# Mutating a minibinder against a ribonuclease P protein

A phenylalanine sits on a helix of the ribonuclease P protein component from Thiothrix sp., an oily ring in a target rich in lysine and arginine.

The target: MLSIYTLPKSSRLLTKADFDLVFTDAKSFRDRKYTLLVRKSDQETARIGFILAKKKVRLSVDRNRIRRVVRESFRHWRAELPIVDMIFISQPGLASMPNLKLFPSLDKQWSRIISTMPK

The starting 72-residue minibinder: SSSEIEEIIFIVKDIFSFVPDNPEFKKEIKEFLEEIRRFGKNGKSGKELYKKLLKLIYALEEEGYIEIEYEE

This is the structural model for those sequences.
């Protein structure tokens, strides 16, 4: 079994210091239901973290679903992405967004990041 | 620098739309938005605005309004 889509620990989570740095020099890539903040990094691979609003994504099952979909989508695109640190931020209405809509929306954002951010 | 101020404003408005029911946070957010406008008028965005944004984000997590995921 190939594990090329497995998201290693070093690619799944930002450190606190790296998380804080994203806010100082980020570009934003927005959907109506979420925002991706993206900052160029000097690491080995792209990494992603999350801010999920509990009031807007109230059920933990929905927050877990959102994290799983975003991580799975990110994992499939990671080889093409530039070396960036990213934060996925929930916006109102995200909890009701089905996977069938979320995956294509994310594909669009990965493509925009690739075309906008230098490698 | 004005684009940095605009990004901070977007993040603040998006995140803080989640806390209108807490009067202490509502007051603190209102004061922070006024501070951002003052710095924007002076044509400067600063490391201090980002530090205050981060403090507010972590306060929201501590009080249970948001979940943050990162590796310690």
């Amino acid at each position: 079994m190939l594990s090329i889509y497995t998201l290693p620990k070093s690619s799944r989570l930002l450190t606190k210091a790296d998380f804080d740095l994203v806010f100082t020099d980020a570009k934003s890539f927005r959907d109506r239901k979420y925002t991706l903040l993206v900052r160029k990094s000097d690491q080995e691979t792209a990494r992603i973290g999350f801010i999920l609003a509990k009031k807007k994504v109230r059920l933990s099952v929905d927050r877990n679903r959102i994290r799983r979909v975003v991580r799975e989508s990110f994992r499939h695109w990671r080889a093409e992405l530039p070396i960036v640190d990213m934060i996925f931020i929930s916006q109102p209405g995200l909890a009701s967004m089905p996977n069938l809509k979320l995956f294509p929306s994310l594909d669009k954002q990965w493509s925009r990041i690739i075309s906008t951010m230098p490698k | 620098s004005s684009s940095e101020i605009e990004e901070i404003i977007f993040i603040v408005k998006d995140i803080f739309s989640f806390v209108p029911d807490n009067p202490e946070f509502k007051k603190e957010i209102k004061e922070f938005l006024e501070e951002i406008r003052r710095f924007g008028k002076n044509g400067k965005s600063g490391k201090e605005l980002y530090k205050k944004l981060l403090k507010l984000i972590y306060a929201l997590e501590e009080e249970g309004y948001i979940e943050i995921e990162y590796e310690e």

Every structure and outcome here was predicted, and none was measured. Each trial mutated the best binder so far, called the parent. The starting design had no reliable placement on the target.

## 1. p.Glu69Asp

Glu69, on the binder's strand, had no dependable contacts. Shortening it was computed to be neutral, and the parent stayed. Aspartate kept the charge and left the binder unplaced.

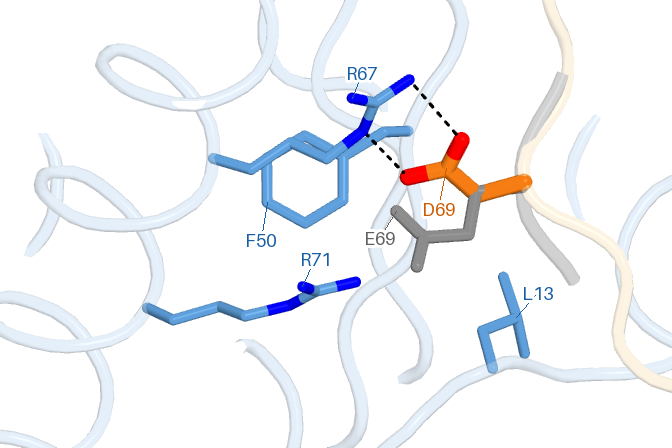
p.Glu69Asp with target Phe50, Arg67 and Arg71; close-ups show old side chains gray, new ones orange and target residues blue. Only one of the repeated predictions is pictured each time, with dashes for its possible hydrogen bonds; the text counts only contacts that most of the models share.

## 2. p.Glu67Lys

Nearby Glu67 also lacked known partners. Reversing its charge scored below the parent and was dropped. No clear pose emerged, though added positive charge may suit this basic target poorly.

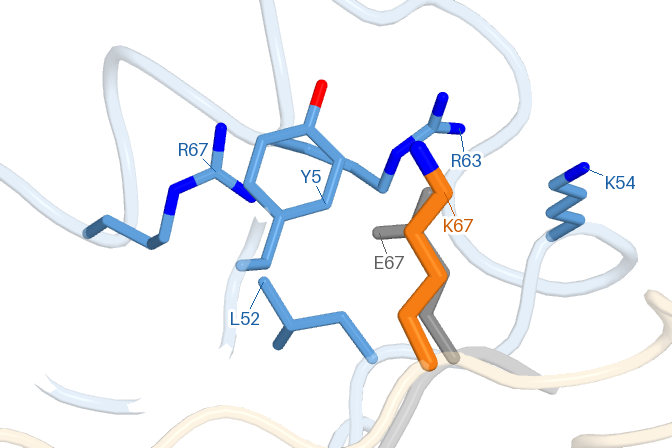
p.Glu67Lys with target Lys54, Arg63 and Arg67.

## 3. p.Ile68Met + p.Glu69Gln

Neither strand residue had established contacts. The pair was computed to be unfavorable and was discarded. With the binder still unplaced, the cause was unclear.

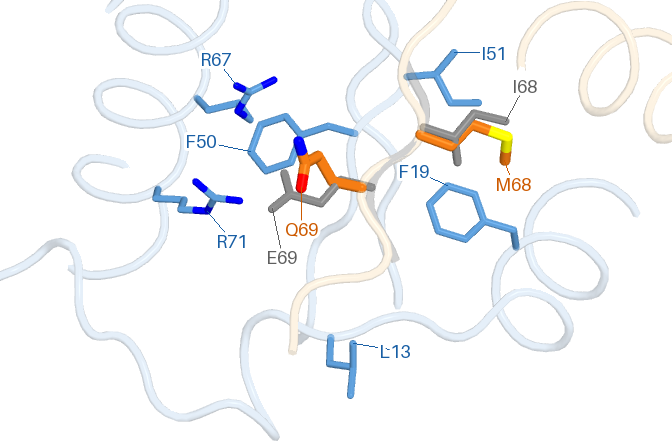
p.Ile68Met + p.Glu69Gln with target Phe19, Phe50 and Ile51.

## 4. p.Leu54Tyr

Leu54, on the binder's third helix, had no assignable partner. Tyrosine scored below it, so leucine stayed. There was no trustworthy pose to explain why.

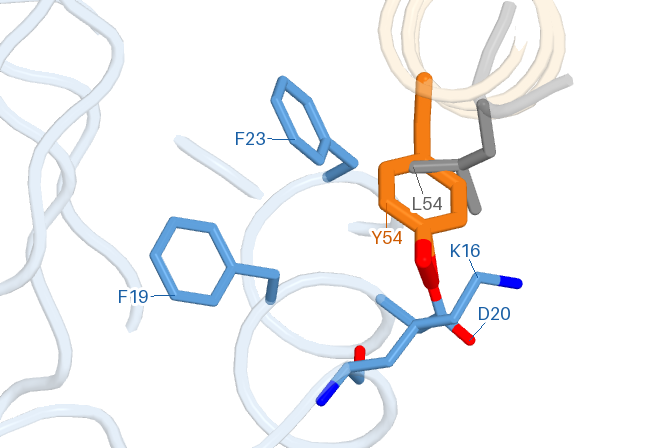
p.Leu54Tyr with target Phe19, Asp20 and Phe23.

## 5. p.Asp14Ser + p.Ser17Asn

Asp14 and Ser17 lay a turn apart on the binder's first helix, without defined contacts. Their replacement was computed to be favorable and gave a new parent, now with a credible pose. Ser14 hydrogen-bonded to target Gln91, while Asn17 grazed Gln91 and Pro92. Neutral polar groups may suit this loop, though neither mutation was tested alone.

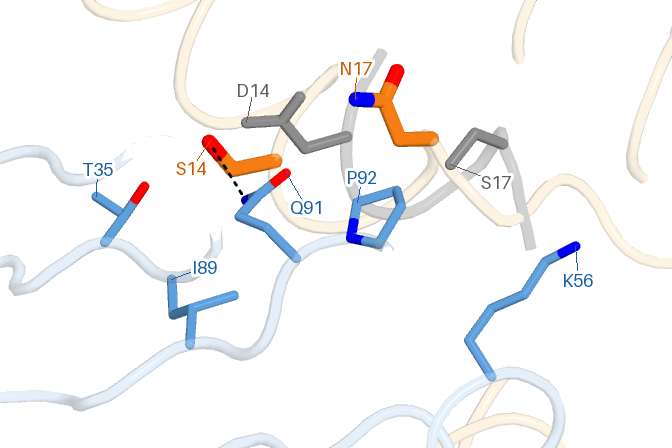
p.Asp14Ser + p.Ser17Asn with target Gln91 and Pro92.

## 6. p.Phe32Leu

Phe32, on the binder's second helix, made no consistent contact with the target. Leucine scored above the parent and was carried forward. It made none either, and Ser14 lost its hydrogen bond to target Gln91. The contacts did not explain the gain, which may have come from packing within the binder.

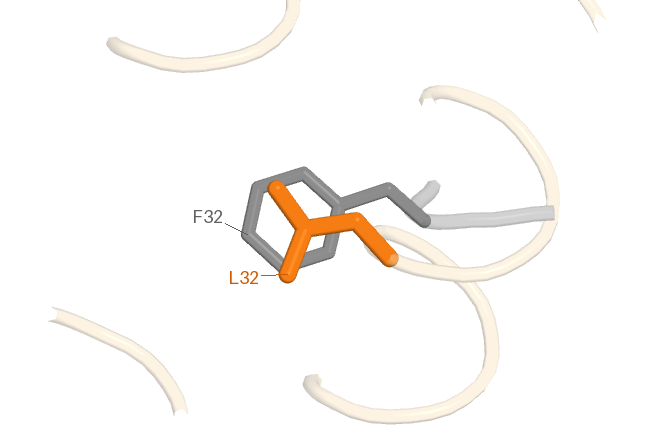
p.Phe32Leu, with no target residue close enough to draw.

## 7. p.Asn17Asp + p.Leu54Ala

In the parent, Asn17 hydrogen-bonded to target Gln91 and rested on Pro92, while Leu54 lay against target Asp20 and Phe23. The combination was computed to be strongly unfavorable and was rejected. The pose became unreliable. Aspartate lacks the amide's hydrogen-bond donor and alanine covers little surface, so either could have been responsible.

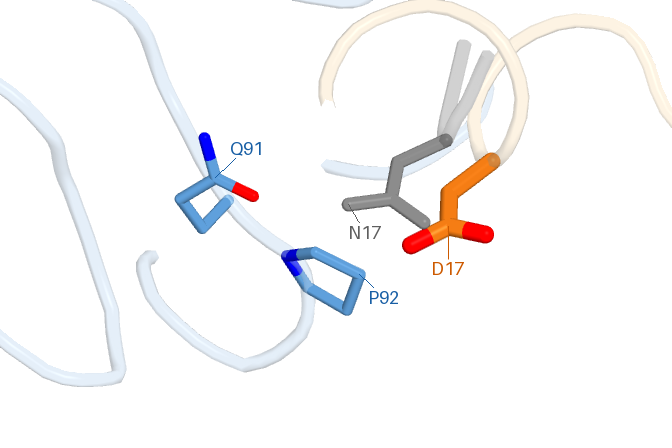
p.Asn17Asp with target Gln91 and Pro92.

## 8. p.Phe10Arg

From the first helix, Phe10 lay across target Ser28, Arg30 and Thr35. Arginine scored below the parent and was not kept. It touched only Arg30, bringing like charges together, and binder Glu7 lost its salt bridge to that residue. Repulsion and reduced packing probably outweighed a new backbone hydrogen bond between binder Ser14 and target Gln91.

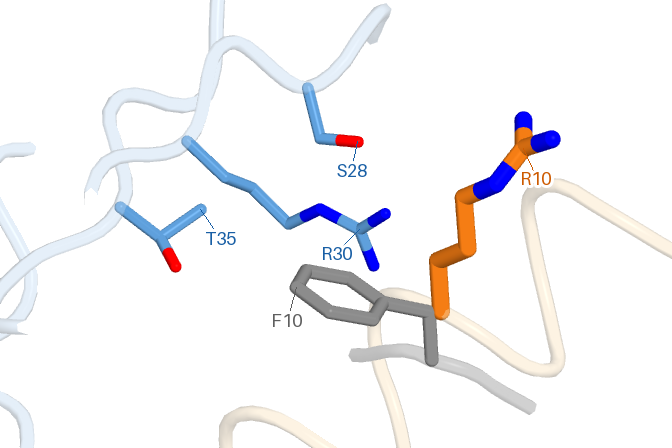
p.Phe10Arg with target Ser28, Arg30 and Thr35.

## 9. p.Leu54Phe

This time Leu54, still against target Asp20 and Phe23, was mutated alone. The design scored far below the parent, which stayed. No convincing pose remained. Together with the tyrosine result, this suggested too little room for a ring.

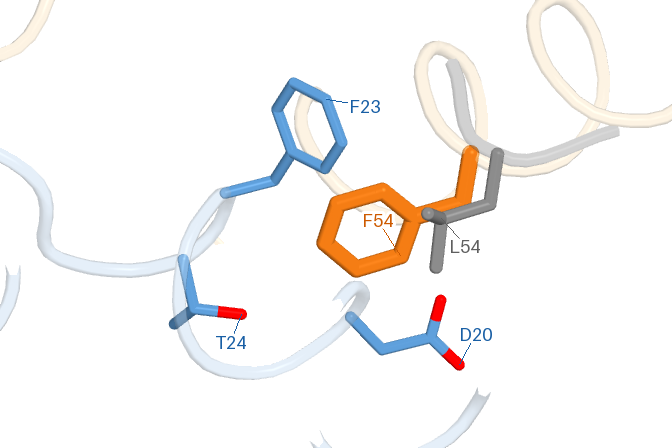
p.Leu54Phe with target Asp20, Phe23 and Thr24.

## 10. p.Ile11Tyr

Ile11, on the first helix, nestled against target Phe23 and Leu37. Tyrosine was computed to be highly unfavorable and was discarded. The binder lost its defined placement, perhaps because a long ring with a hydroxyl could not fit this hydrophobic spot.

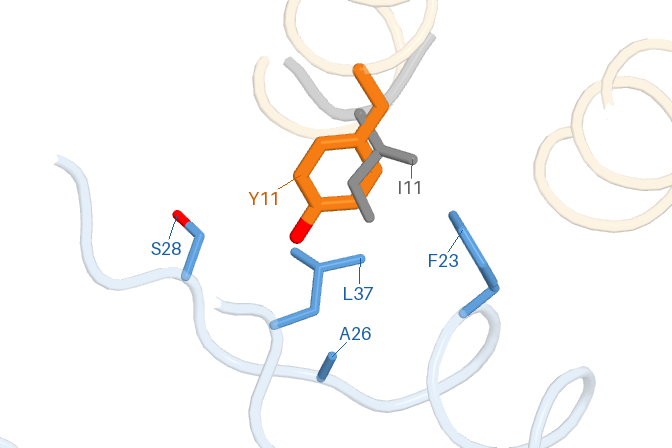
p.Ile11Tyr with target Phe23 and Leu37.

## 11. p.Glu69Asp + p.Tyr70Trp

Glu69 now paired its backbone with target Phe50, packed against it, and formed salt bridges with Arg67 and Arg71. Tyr70 touched target Leu14, Lys16 and Phe19. The double mutant scored below the parent and was dropped.

Asp69 kept those interactions. Trp70 traded Leu14 for Thr15, and binder Leu53 came off target Phe23, although other contacts formed. The larger ring may have shifted the binder, but its effect was not isolated.

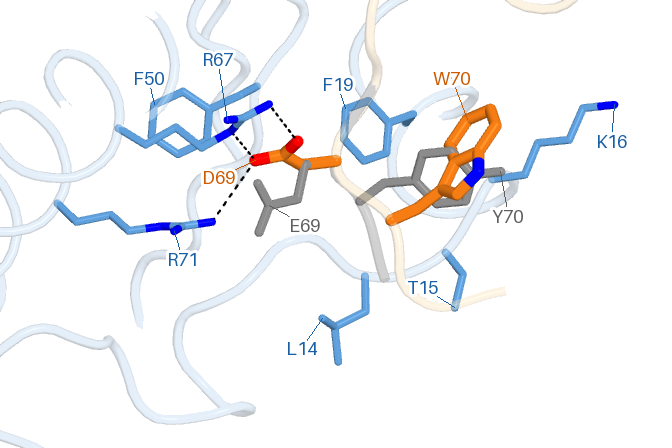
p.Glu69Asp + p.Tyr70Trp with target Lys16, Phe19, Phe50, Arg67 and Arg71.

## 12. p.Glu69Gln

This mutation removed the charge that Glu69 presented to target Arg67 and Arg71. It scored about level with the parent, which was retained. Gln69 kept the backbone bond to Phe50, hydrogen-bonded to Arg67 and packed against it. Binder Glu71 and Glu72 gained backbone bonds to target Ile48 and Arg75, respectively. The salt bridges appeared replaceable.

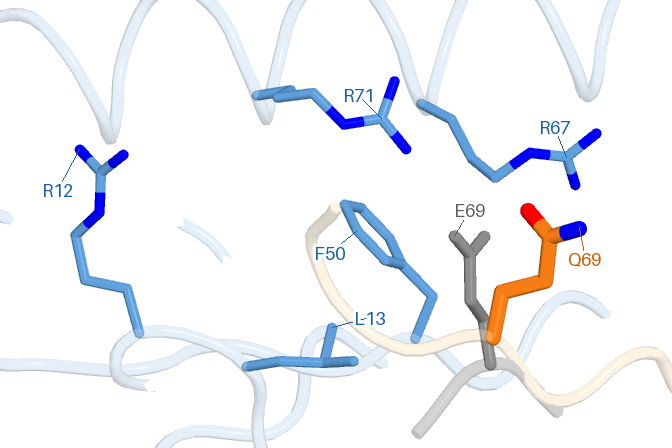
p.Glu69Gln with target Phe50, Arg67 and Arg71.

## 13. p.Glu69Ile

The same glutamate, with its Phe50 contact and arginine salt bridges, next became hydrophobic. Computed to be favorable, this design became the parent. Ile69 kept the backbone pairing and packed against target Phe50 and Arg67, while binder Glu71 gained a backbone bond to target Ile48.

Isoleucine's branched side chain favors strands, which may have steadied the pairing. That apparently offset losses elsewhere, including binder Glu67's salt bridge to target Arg67 and Asn17's bond to Gln91.

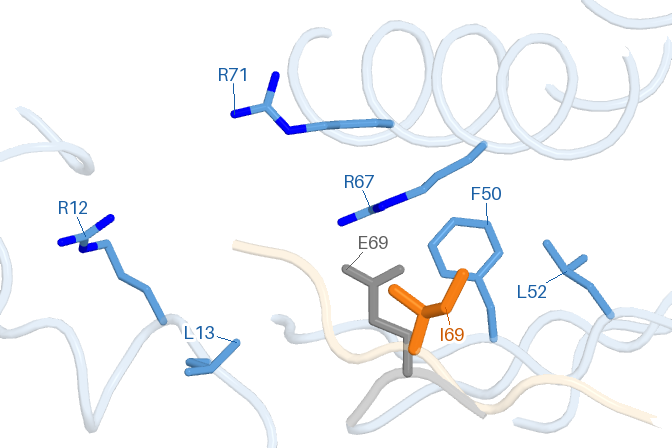
p.Glu69Ile with target Phe50, Leu52, Arg67 and Arg71.

## 14. p.Phe18Leu + p.Tyr50Thr

On the first helix, Phe18 touched target Ala53. On the third, Tyr50 covered target Phe23 and Thr24 and hydrogen-bonded to the latter's backbone. The smaller pair scored above the parent and replaced it.

Leu18 reached both Ala53 and Ile89, Thr50 kept the packing without the hydrogen bond, and Asn17 regained its bond to target Gln91. Less bulk may have let the helices settle, though the credit could not be divided.

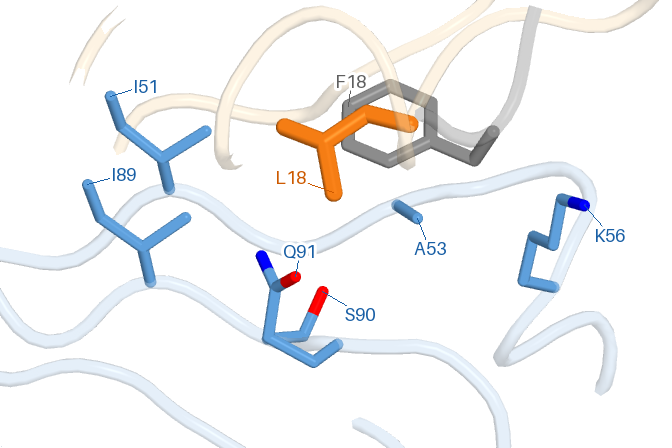
p.Phe18Leu with target Ile51, Ala53 and Ile89.

## 15. p.Leu53His + p.Ile69Met

Leu53, on the third helix, leaned on target Phe23, and Ile69 on Phe50 and Arg67. The design scored far below the parent and was rejected.

Met69 kept isoleucine's contacts, whereas His53 exchanged packing on Phe23 for a hydrogen bond to its backbone. Binder Thr50 also left Phe23, and Leu18 left Ile89. Lost hydrophobic cover was a plausible cause, but methionine's weaker strand preference may have contributed.

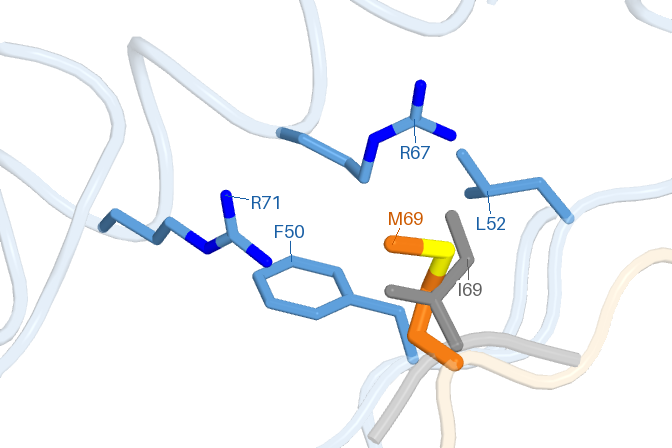
p.Ile69Met with target Phe50 and Arg67.

## 16. p.Glu7Pro + p.Asn17Lys

Glu7, on the first helix, packed against target Lys27 and Ser28, hydrogen-bonded to Ser28 and formed a salt bridge with Arg30. Asn17 engaged target Gln91 and Pro92. The pair was computed to be unfavorable, so the parent stood.

Pro7 merely brushed Ala26, Lys17 kept only Pro92, and binder Phe10 and Leu18 lost packing. Losing polar anchors at both ends of the helix probably outweighed a new salt bridge from binder Glu72 to target Arg12.

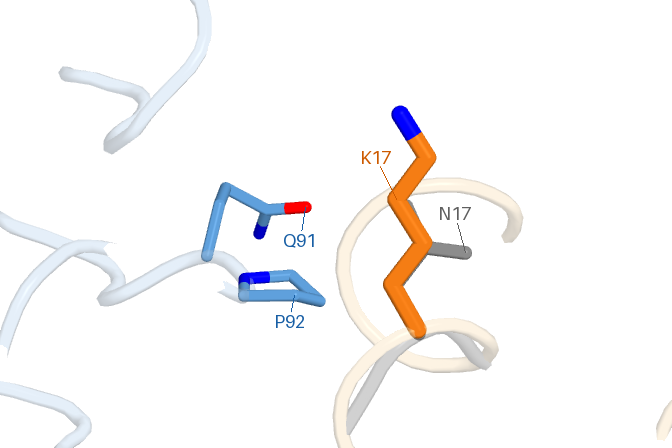
p.Asn17Lys with target Gln91 and Pro92.

## What the predictions favor

The best design came from trial 14 and carried p.Asp14Ser + p.Ser17Asn + p.Phe18Leu + p.Phe32Leu + p.Tyr50Thr + p.Glu69Ile. It scored far above the start, with a confidently predicted interface.

Its sequence: SSSEIEEIIFIVKSIFNLVPDNPEFKKEIKELLEEIRRFGKNGKSGKELTKKLLKLIYALEEEGYIEIIYEE

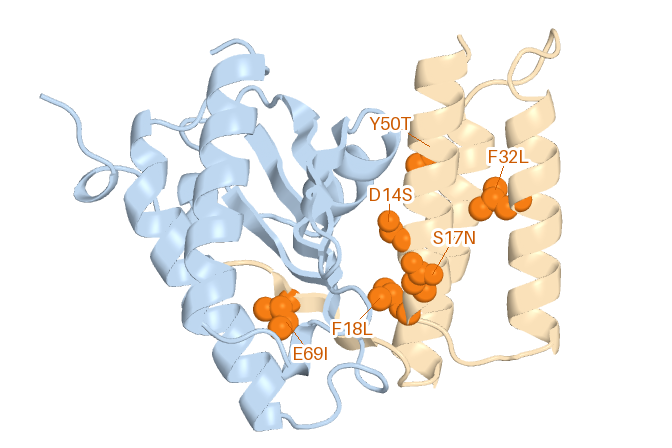
The final complex, with the target pale blue, the binder pale orange and side chains that differ from the start as orange spheres.

The predictions favor surrounding target Phe23 with modestly sized, mostly aliphatic side chains: binder Ile11, Thr50, Leu53, Leu54 and Ile57. They also favor a strand that pairs with the target, with binder residues 65, 67 and 69 bonding to the backbones of target Lys54, Leu52 and Phe50, respectively. Isoleucine did best at 69, and neighboring Tyr70 covered target Lys16 and Phe19.

Along the first helix, the preferred design placed an acid at 7 and an aromatic ring at 10 beside target Arg30, neutral polar residues at 14 and 17 beside Gln91, and leucine at 18 against Ala53 and Ile89. Binder Glu67 and Glu71 answered target Arg63 and Arg71.

The predictions argue against aromatic rings at binder positions 11 and 54, and positive charge at 10 or 67. Proline at 7, charge at 17, histidine at 53, alanine at 54 and tryptophan at 70 also warrant caution, though each was tried only alongside another mutation.